User: How can an antibody grip a mostly helical surface where oily side chains lie among charged and polar ones? The target is a MerR family transcriptional regulator from Neisseriaceae, and the binder is an antibody Fv.

Target: MMNISQAAAESGLSSKQIRDYEKHGLIASAARSEAGYRRYGQADLARLRFIRHAREVGFSLPQIGQLLSLQHNPQ

Starting design: VH: EVQLLESGGGVVQPGGSLRLSCAASGFTFSDSSMNWVRQAPGRGLEWVSAIIDDGSRIYYADSVKGRFTISRDNSKNTLYLQMNSLRAEDTAVYYCAKGPFGDFAIILIDILYYWGQGTLVTVSS VL: DIVMTQSPLSLPVTPGEPASISCRSSQSLQKSKGIDLLDWYLQKPGQSPQLLIYLVSNRFSGVPDRFSGSGSGTDFTLKISRVEAEDVGVYYCMQGLQPPWTFGQGTRLEIK

Co-folded model of the target and the binder:
């Protein structure tokens, strides 16, 4: 499990972008530590990297939401 | 600036072999799927082969299966096409093209964002 | 294999006039709701192909806004609102939905 700064570094996103994607429902609300900090796992990181890749190729946020359903069942 | 530079084309007899290379720069090569596309003189475009970022999935057009082998060396930022048992109908300009990130290729999405200058392969007696 | 059929195959145009190119696929190119995997490429004389429009209607970097794409399912259109001399070349549609990825036959746009 990693904090938001580590997730940002590993995904190539900013912490603000990660919060925005959570707010828009592109990723699930992060689990919280006992101190209330966001925690991110490997599945969250893969999803964040997919979102970054989709943005770089020019997909809109609604299109990214549709593509993320394909990630859930890639076949 | 994305750059792709094909090399290794030339004249070869039917049944012969050639190995094409594509040197890549200006992007993270190891994150992208890569493609070969060919164009016979005076003809349209034909997709030949694709390989995802880590090389774990490879696709071929039926016309080249069993004769051509796509590969990549991510440490050298280079894409390859080994062409064996060449036929006259393989005569074409061969382009390498940058596809999407590998996680897109896994869900079977391909877009050819950047193309090289091409290298000519001529198969003739 | 998904067959891509373009029309017309030859398109002579007077400079300053609009042009329209049709591309039809033998099956739907819809990957997901609102996502159809149809791209357009331009090959100018003596050059390699270049991406023009991706995902039906999105102009690639540096492509002038006189180019637009539309369509869904099996029917797609590329439009040039006002043809310029630099637009001469062969236009190809391509389906990006499933291997083998396939191109249309090409439409040669020429100035008459």
């Amino acid at each position: 499990m990693m904090n938001i700064s580590q997730a940002a570094a590993e995904s190539g996103l900013s912490s603000k972008q990660i919060r925005d994607y959570e707010k828009h429902g592109l990723i699930a609300s992060a689990a919280r530590s006992e101190a209330g900090y966001r925690r991110y796992g490997q599945a969250d990181l893969a999803r964040l990297r997919f979102i970054r890749h989709a943005r770089e190729v020019g997909f809109s946020l609604p299109q990214i939401g549709q593509l993320l359903s394909l990630q859930h069942n890639p076949q | 600036e994305v750059q792709l530079l094909e090399s290794g084309g030339g004249v070869v007899q039917p049944g012969g072999s050639l190995r094409l290379s594509c040197a890549a720069s200006g992007f993270t090569f190891s994150d992208s799927s890569m493609n070969w596309v060919r164009q016979a003189p005076g003809r349209g475009l034909e997709w030949v082969s694709a390989i995802i970022d880590d090389g774990s999935r490879i696709y071929y057009a039926d016309s080249v299966k069993g004769r051509f082998t796509i590969s990549r060396d991510n440490s050298k930022n280079t894409l390859y096409l080994q062409m064996n048992s060449l036929r006259a109908e393989d005569t074409a300009v061969y382009y390498c093209a940058k596809g999407p990130f590998g996680d897109f290729a896994i869900i079977l999405i391909d877009i050819l964002y950047y193309w090289g200058q091409g290298t000519l392969v001529t198969v003739s007696s | 294999d998904i067959v891509m059929t373009q029309s017309p195959l030859s398109l002579p145009v007077t400079p300053g006039e609009p042009a329209s190119i049709s591309c039809r696929s033998s099956q739907s190119l819809q990957k997901s709701k609102g996502i159809d995997l149809l791209d357009w490429y331009l090959q100018k004389p003596g050059q390699s192909p270049q991406l023009l429009i991706y995902l039906v209607s999105n102009r690639f970097s540096g492509v002038p806004d006189r180019f637009s794409g539309s369509g869904s399912g099996t029917d797609f259109t590329l439009k040039i609102s006002r043809v310029e001399a630099e637009d001469v070349g062969v236009y190809y549609c391509m389906q990006g939905l499933q291997p083998p990825w396939t191109f249309g036959q090409g439409t040669r746009l020429e100035i008459k």

Advisor: It has to cover the oily parts without stranding polar groups away from water. Initially, VH CDR-H3 meets the target's F50, H53, A54, E56, V57, F59 and L70, while VL reaches V57, F59, Q63, L67 and L70. Numbering is sequential along each chain, and residues without a VH or VL label belong to the target. All structures and binding outcomes here are computed predictions, not measurements.

User: The first trial makes VL K31I/Y54F. What happens?

Advisor: Predicted binding is weaker, so the start remains the working design. VL K31 lay against L70, and the framework residue VL Y54 touched V57 and hydrogen-bonded to its backbone. Phenylalanine lacks the hydroxyl for that bond, a plausible cost, but the variant cannot be placed reliably enough to read its contacts.

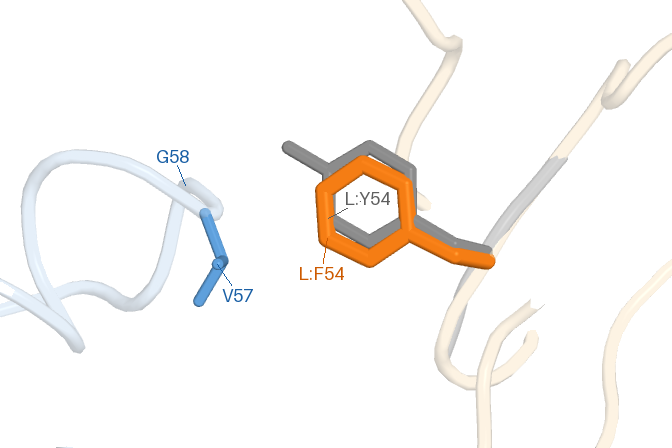
VL Y54F near the target's V57 and G58, overlaid on the earlier pose, with the old side chain gray, the new one orange and target residues blue. In every panel, a dashed line is a polar contact in that particular model; the text goes by what most predictions agree on, which may be fewer bonds.

User: What about VH F104L with VL S32L?

Advisor: This ranks higher and becomes the working design. In CDR-H3, VH L104 keeps the phenylalanine's contacts with F50, H53 and A54 but gives up V57 and F59. In CDR-L1, serine only grazed Q66, whereas VL L32 lies against Q66, L67 and L70. Covering those leucines with a nonpolar side chain may explain the gain, though the substitutions are not tested separately.

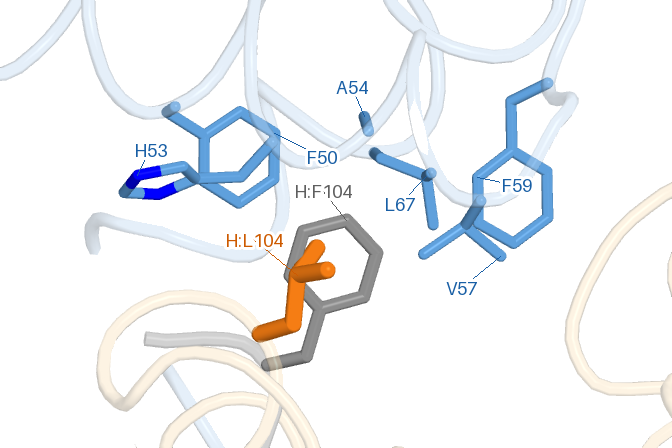
VH F104L with the target's F50, H53, A54, V57, F59 and L67.

User: Next is VH L108R/Y113D, both in CDR-H3.

Advisor: The predicted effect is negative. VH position 108 has no consistent contact either way, and VH D113 loses the tyrosine's light touch on V57. The pose moves: VH P100 reaches V57 and VH F101 reaches F50 and A54, while VH D103 leaves F50 and loses its hydrogen bond to H53. The new charges may disturb the loop's shape.

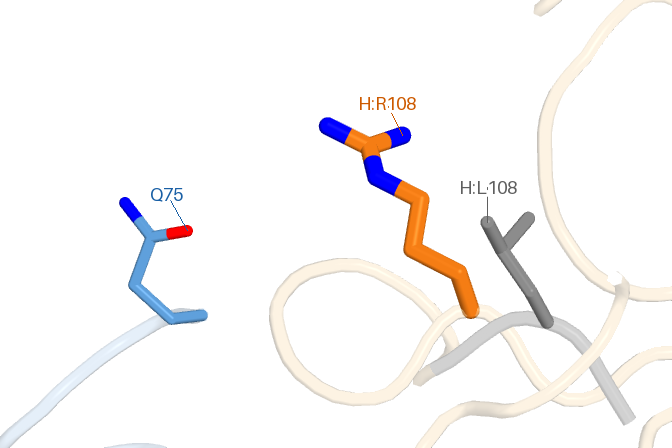
VH L108R with the target's Q75.

User: And VH L104F/L108F with VL L32V?

Advisor: It ranks below the working design. VH F104 regains V57 and F59, and VH F108, like the leucine, makes no lasting contact. The shorter VL V32 keeps Q66 and L70 but misses L67. Reaching L67 may matter more than the ring's extra coverage.

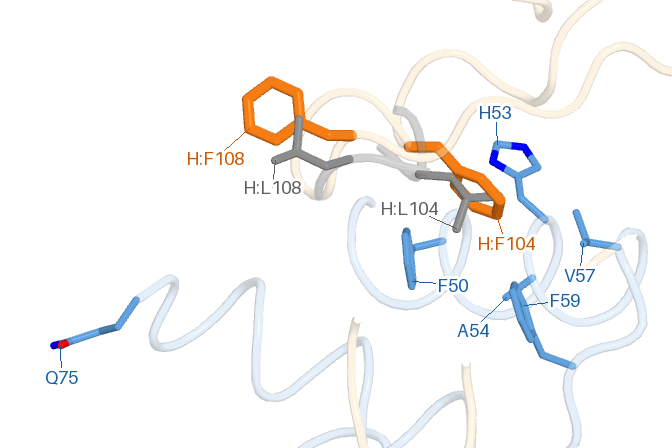
VH L104F/L108F with the target's F50, H53, A54, V57, F59 and Q75.

User: How does VH I107L with VL G34E fare?

Advisor: Predicted binding is essentially unchanged, and neither substitution is kept. In CDR-H3, VH L107 stays on F50 but trades the isoleucine's L67 and L70 contacts for Q71. In CDR-L1, VL E34 preserves the glycine's hydrogen bond to Q63, which uses the binder's backbone and so needs no particular side chain.

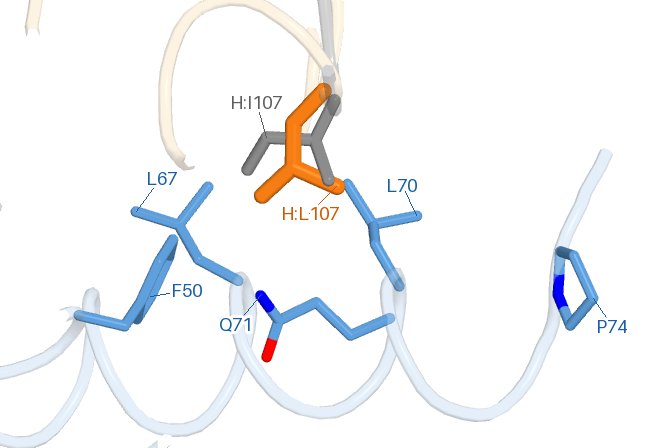
VH I107L with the target's F50, L67, L70 and Q71.

User: Suppose VH I107L comes with VH D103E.

Advisor: That pair ranks lower. Glutamate keeps the aspartate's F50 contact and H53 hydrogen bond, and VH L107 touches F50, L70 and Q71 but not L67. Elsewhere, VH L104 swaps H53 for F59, and VL G34 loses its bond to Q63. The longer acid may hold H53 only by displacing the rest of the interface.

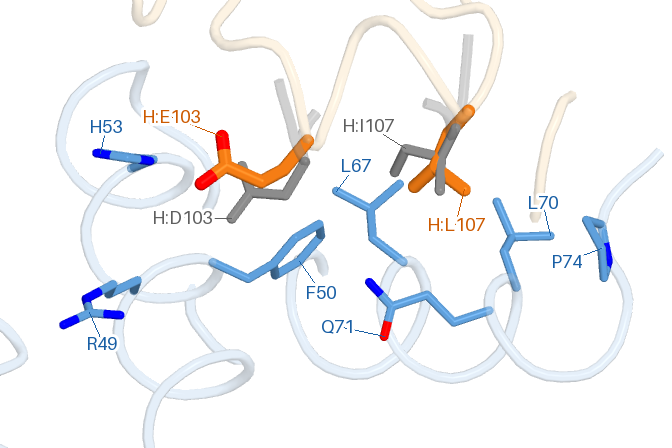
VH D103E/I107L with the target's F50, H53, L67, L70 and Q71.

User: What does VH D103L with VL L32M do?

Advisor: Predicted binding is much weaker. VH L103 cannot hydrogen-bond to H53 and only brushes F50 and Q71. VL M32 keeps Q66 and L70, but both it and VL I35 lose L67. VH L108 gains F59, which apparently does not offset losing a polar anchor and hydrophobic cover together.

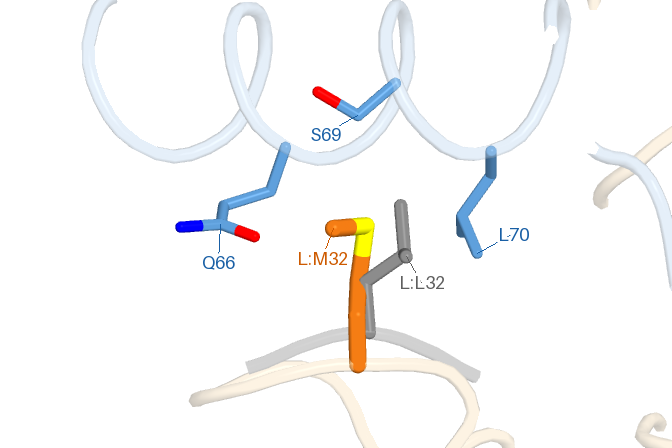
VL L32M with the target's Q66, S69 and L70, the old binder overlaid on the new pose.

User: And VH D103A with VL Y54G?

Advisor: The predicted effect is strongly negative. VH A103 touches F50 and Q71 but leaves H53, and VL G54 gives up V57 entirely, so both original hydrogen bonds disappear. VH L104 also loses A54 and VH I107 loses F50. VH F101 gains R49 and F50, and VH Y113 settles against V57, but such nonpolar contacts seem a poor replacement.

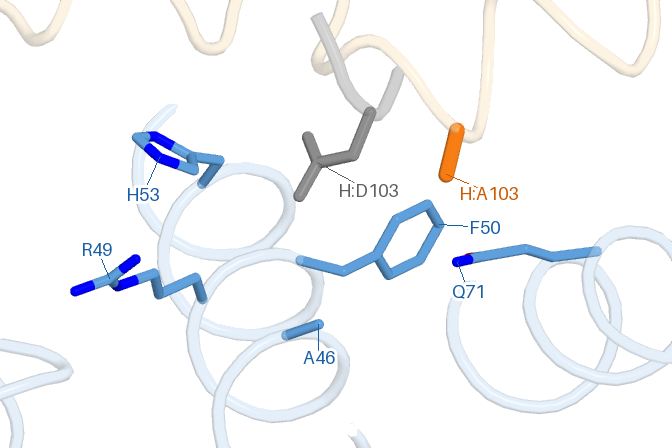
VH D103A with the target's R49, F50, H53 and Q71.

User: What comes of VH R57K/D103N/Y113N?

Advisor: The variant ranks lower. VH position 57, in CDR-H2, stays clear of the target, and VH N113 loses the faint V57 contact. VH N103, though aspartate's size, holds neither F50 nor H53, hinting that charge matters. The binder repositions, with VH F101 gaining F50, A54 and F59, VH L104 leaving H53 and A54, and VL G34 releasing Q63.

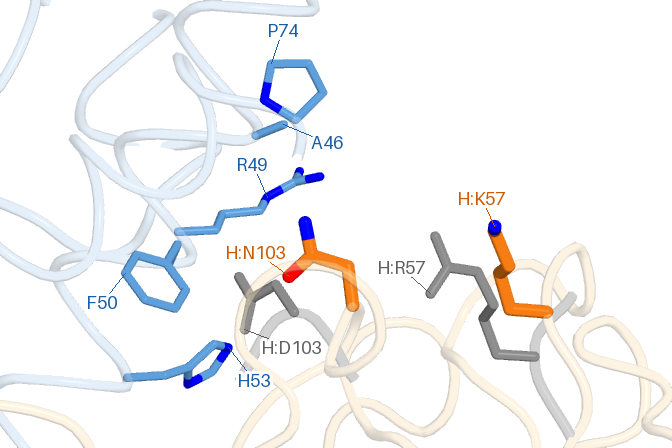
VH D103N/R57K with the target's R49, F50, H53 and P74.

User: How about VH D103Q with VL I35S?

Advisor: Binding is predicted to be weaker. VH Q103 keeps F50 but loses H53, and VH I107 slips off F50. In CDR-L1, VL I35 rested against F59, Q63 and L67, whereas serine just skims F59 and Q63. A small polar side chain probably leaves this oily patch poorly covered.

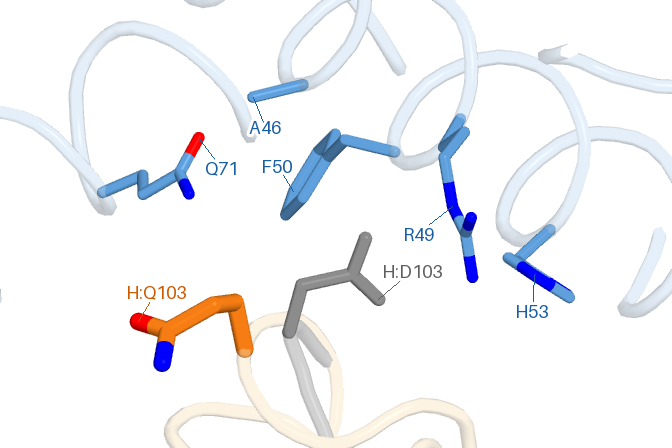
VH D103Q with the target's R49, F50, H53 and Q71.

User: The next trial is VL G34P/Y54I.

Advisor: It ranks far lower. VL P34 loses the backbone bond to Q63, perhaps because proline has no amide hydrogen and restricts the loop. VL I54 scarcely reaches V57 and cannot replace the tyrosine's hydrogen bond. Either loss could account for the drop.

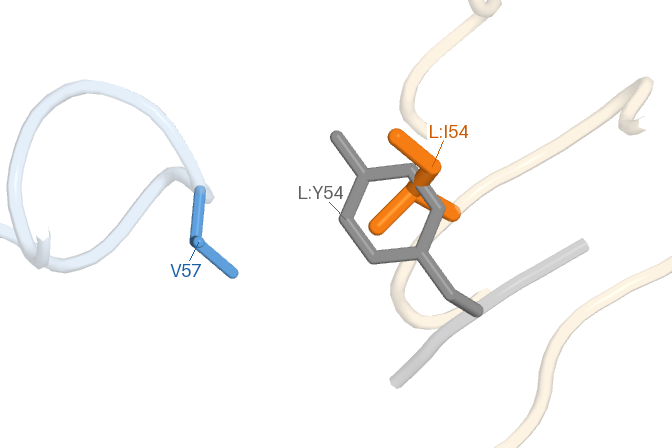
VL Y54I with the target's V57.

User: What about VH F101R with VL I35L?

Advisor: Predicted binding falls sharply. VH F101 lay against H53, and VL I35 against F59, Q63 and L67. Arginine replaces a ring with a flexible cation, and leucine moves a branch point. The variant has no trustworthy pose, so contacts cannot show which change matters.

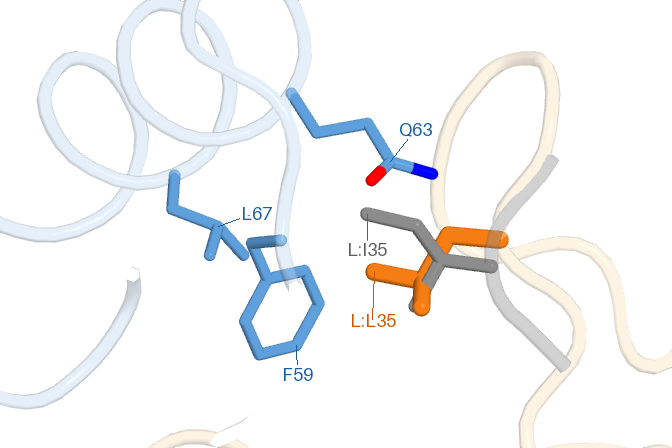
VL I35L with the target's F59, Q63 and L67.

User: And VH D103N with VL G34D?

Advisor: The predicted effect is large and negative. The changes remove the charge from H53's partner and add one where VL G34 bonded to Q63. The modelled placement is too uncertain to say whether either bond survives.

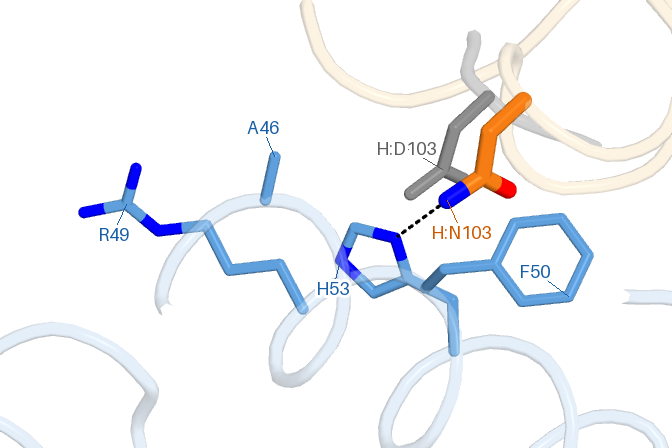
VH D103N with the target's A46, R49, F50 and H53.

User: What happens with VH F101Y/I106L, both in CDR-H3?

Advisor: Predicted binding is stronger, and this becomes the working design. VH Y101 keeps the ring against H53 and adds contact with E56, including a hydrogen bond, for which a hydroxyl and a carboxylate are well matched. VH L106 loses the isoleucine's marginal touch on P74. The tyrosine is the likelier contributor, though it is not tested alone.

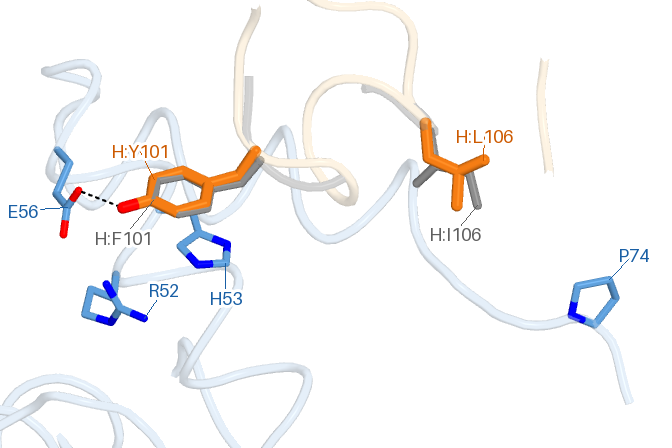
VH F101Y/I106L with the target's R52, H53, E56 and P74.

User: How does VH S32Y/D103P compare?

Advisor: It ranks lower. In CDR-H1, VH Y32 just reaches H53, which the serine did not. VH P103 keeps F50 but loses H53, while VH Y101 parts from E56 and VH I107 from F50. Replacing the aspartate with proline may unsettle its neighbours in the loop.

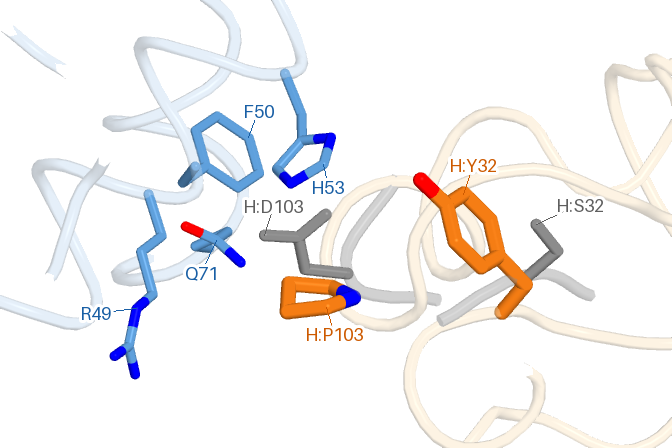
VH D103P/S32Y with the target's R49, F50, H53 and Q71.

User: What about VH D31E/I107L with VL N58K?

Advisor: The predicted effect is positive, making this the working design. In CDR-L2, where asparagine made no stable contact, VL K58 lies against G58 and hydrogen-bonds to its backbone. VH L107 now keeps F50, L67 and L70 while adding Q71. VH position 31, in CDR-H1, stays off the target, and VH I109 loses F59. Since VH I107L brought no gain in its earlier pairings, the lysine reaching the target's loop is an attractive, unproven explanation.

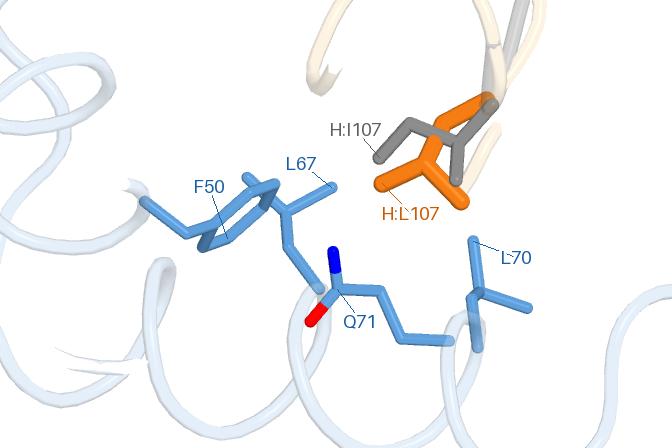
VH I107L with the target's F50, L67, L70 and Q71.

User: And VH D103P with VL G34D?

Advisor: Predicted binding is far weaker. VL D34 retains the backbone bond to Q63, but VH P103 keeps only F50, losing H53. VH L104 also leaves H53, and VH Y101 again loses E56. That recurring loss points toward the proline, although VL G34D may contribute.

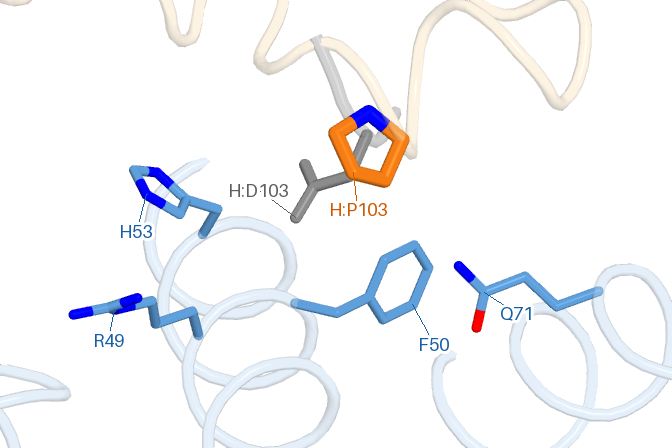
VH D103P with the target's R49, F50, H53 and Q71.

User: That was the last trial. Which design is best overall, and what does this target want?

Advisor: The best carries VH D31E/F101Y/F104L/I106L/I107L and VL S32L/N58K. It ranks far above the start, with moderate confidence in its predicted interface.

Final design: VH: EVQLLESGGGVVQPGGSLRLSCAASGFTFSESSMNWVRQAPGRGLEWVSAIIDDGSRIYYADSVKGRFTISRDNSKNTLYLQMNSLRAEDTAVYYCAKGPYGDLALLLIDILYYWGQGTLVTVSS VL: DIVMTQSPLSLPVTPGEPASISCRSSQSLQKLKGIDLLDWYLQKPGQSPQLLIYLVSKRFSGVPDRFSGSGSGTDFTLKISRVEAEDVGVYYCMQGLQPPWTFGQGTRLEIK

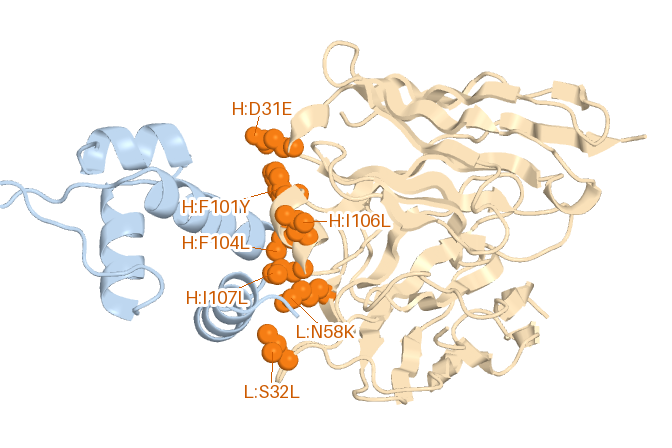
The final complex, with the target pale blue, the binder pale orange and side chains that differ from the start as orange spheres.

The predictions favor aliphatic side chains over the target's oily patches: VH L104 on F50, H53 and A54, VH L107 on F50, L67 and L70, VL L32 reaching L67 and L70, and VL I35 and VL L55 on F59. Around these they favor well-placed hydrogen bonds: a short acid at VH 103 for H53, tyrosine at VH 101 for E56, tyrosine at VL 54 for the V57 backbone, and lysine at VL 58 for the G58 backbone. The backbones of VL K33 and VL G34 serve Q66 and Q63, and VL K31 rests against L70.

The predictions argue against replacing VH D103 or VL Y54, since every variant doing so ranks lower. They also disfavor proline or aspartate at VL 34, side chains at VL 32 or VL 35 that miss L67, and the new charges tried at VH 101, 108 and 113. Because every trial combines substitutions, each preference is an inference from the pattern.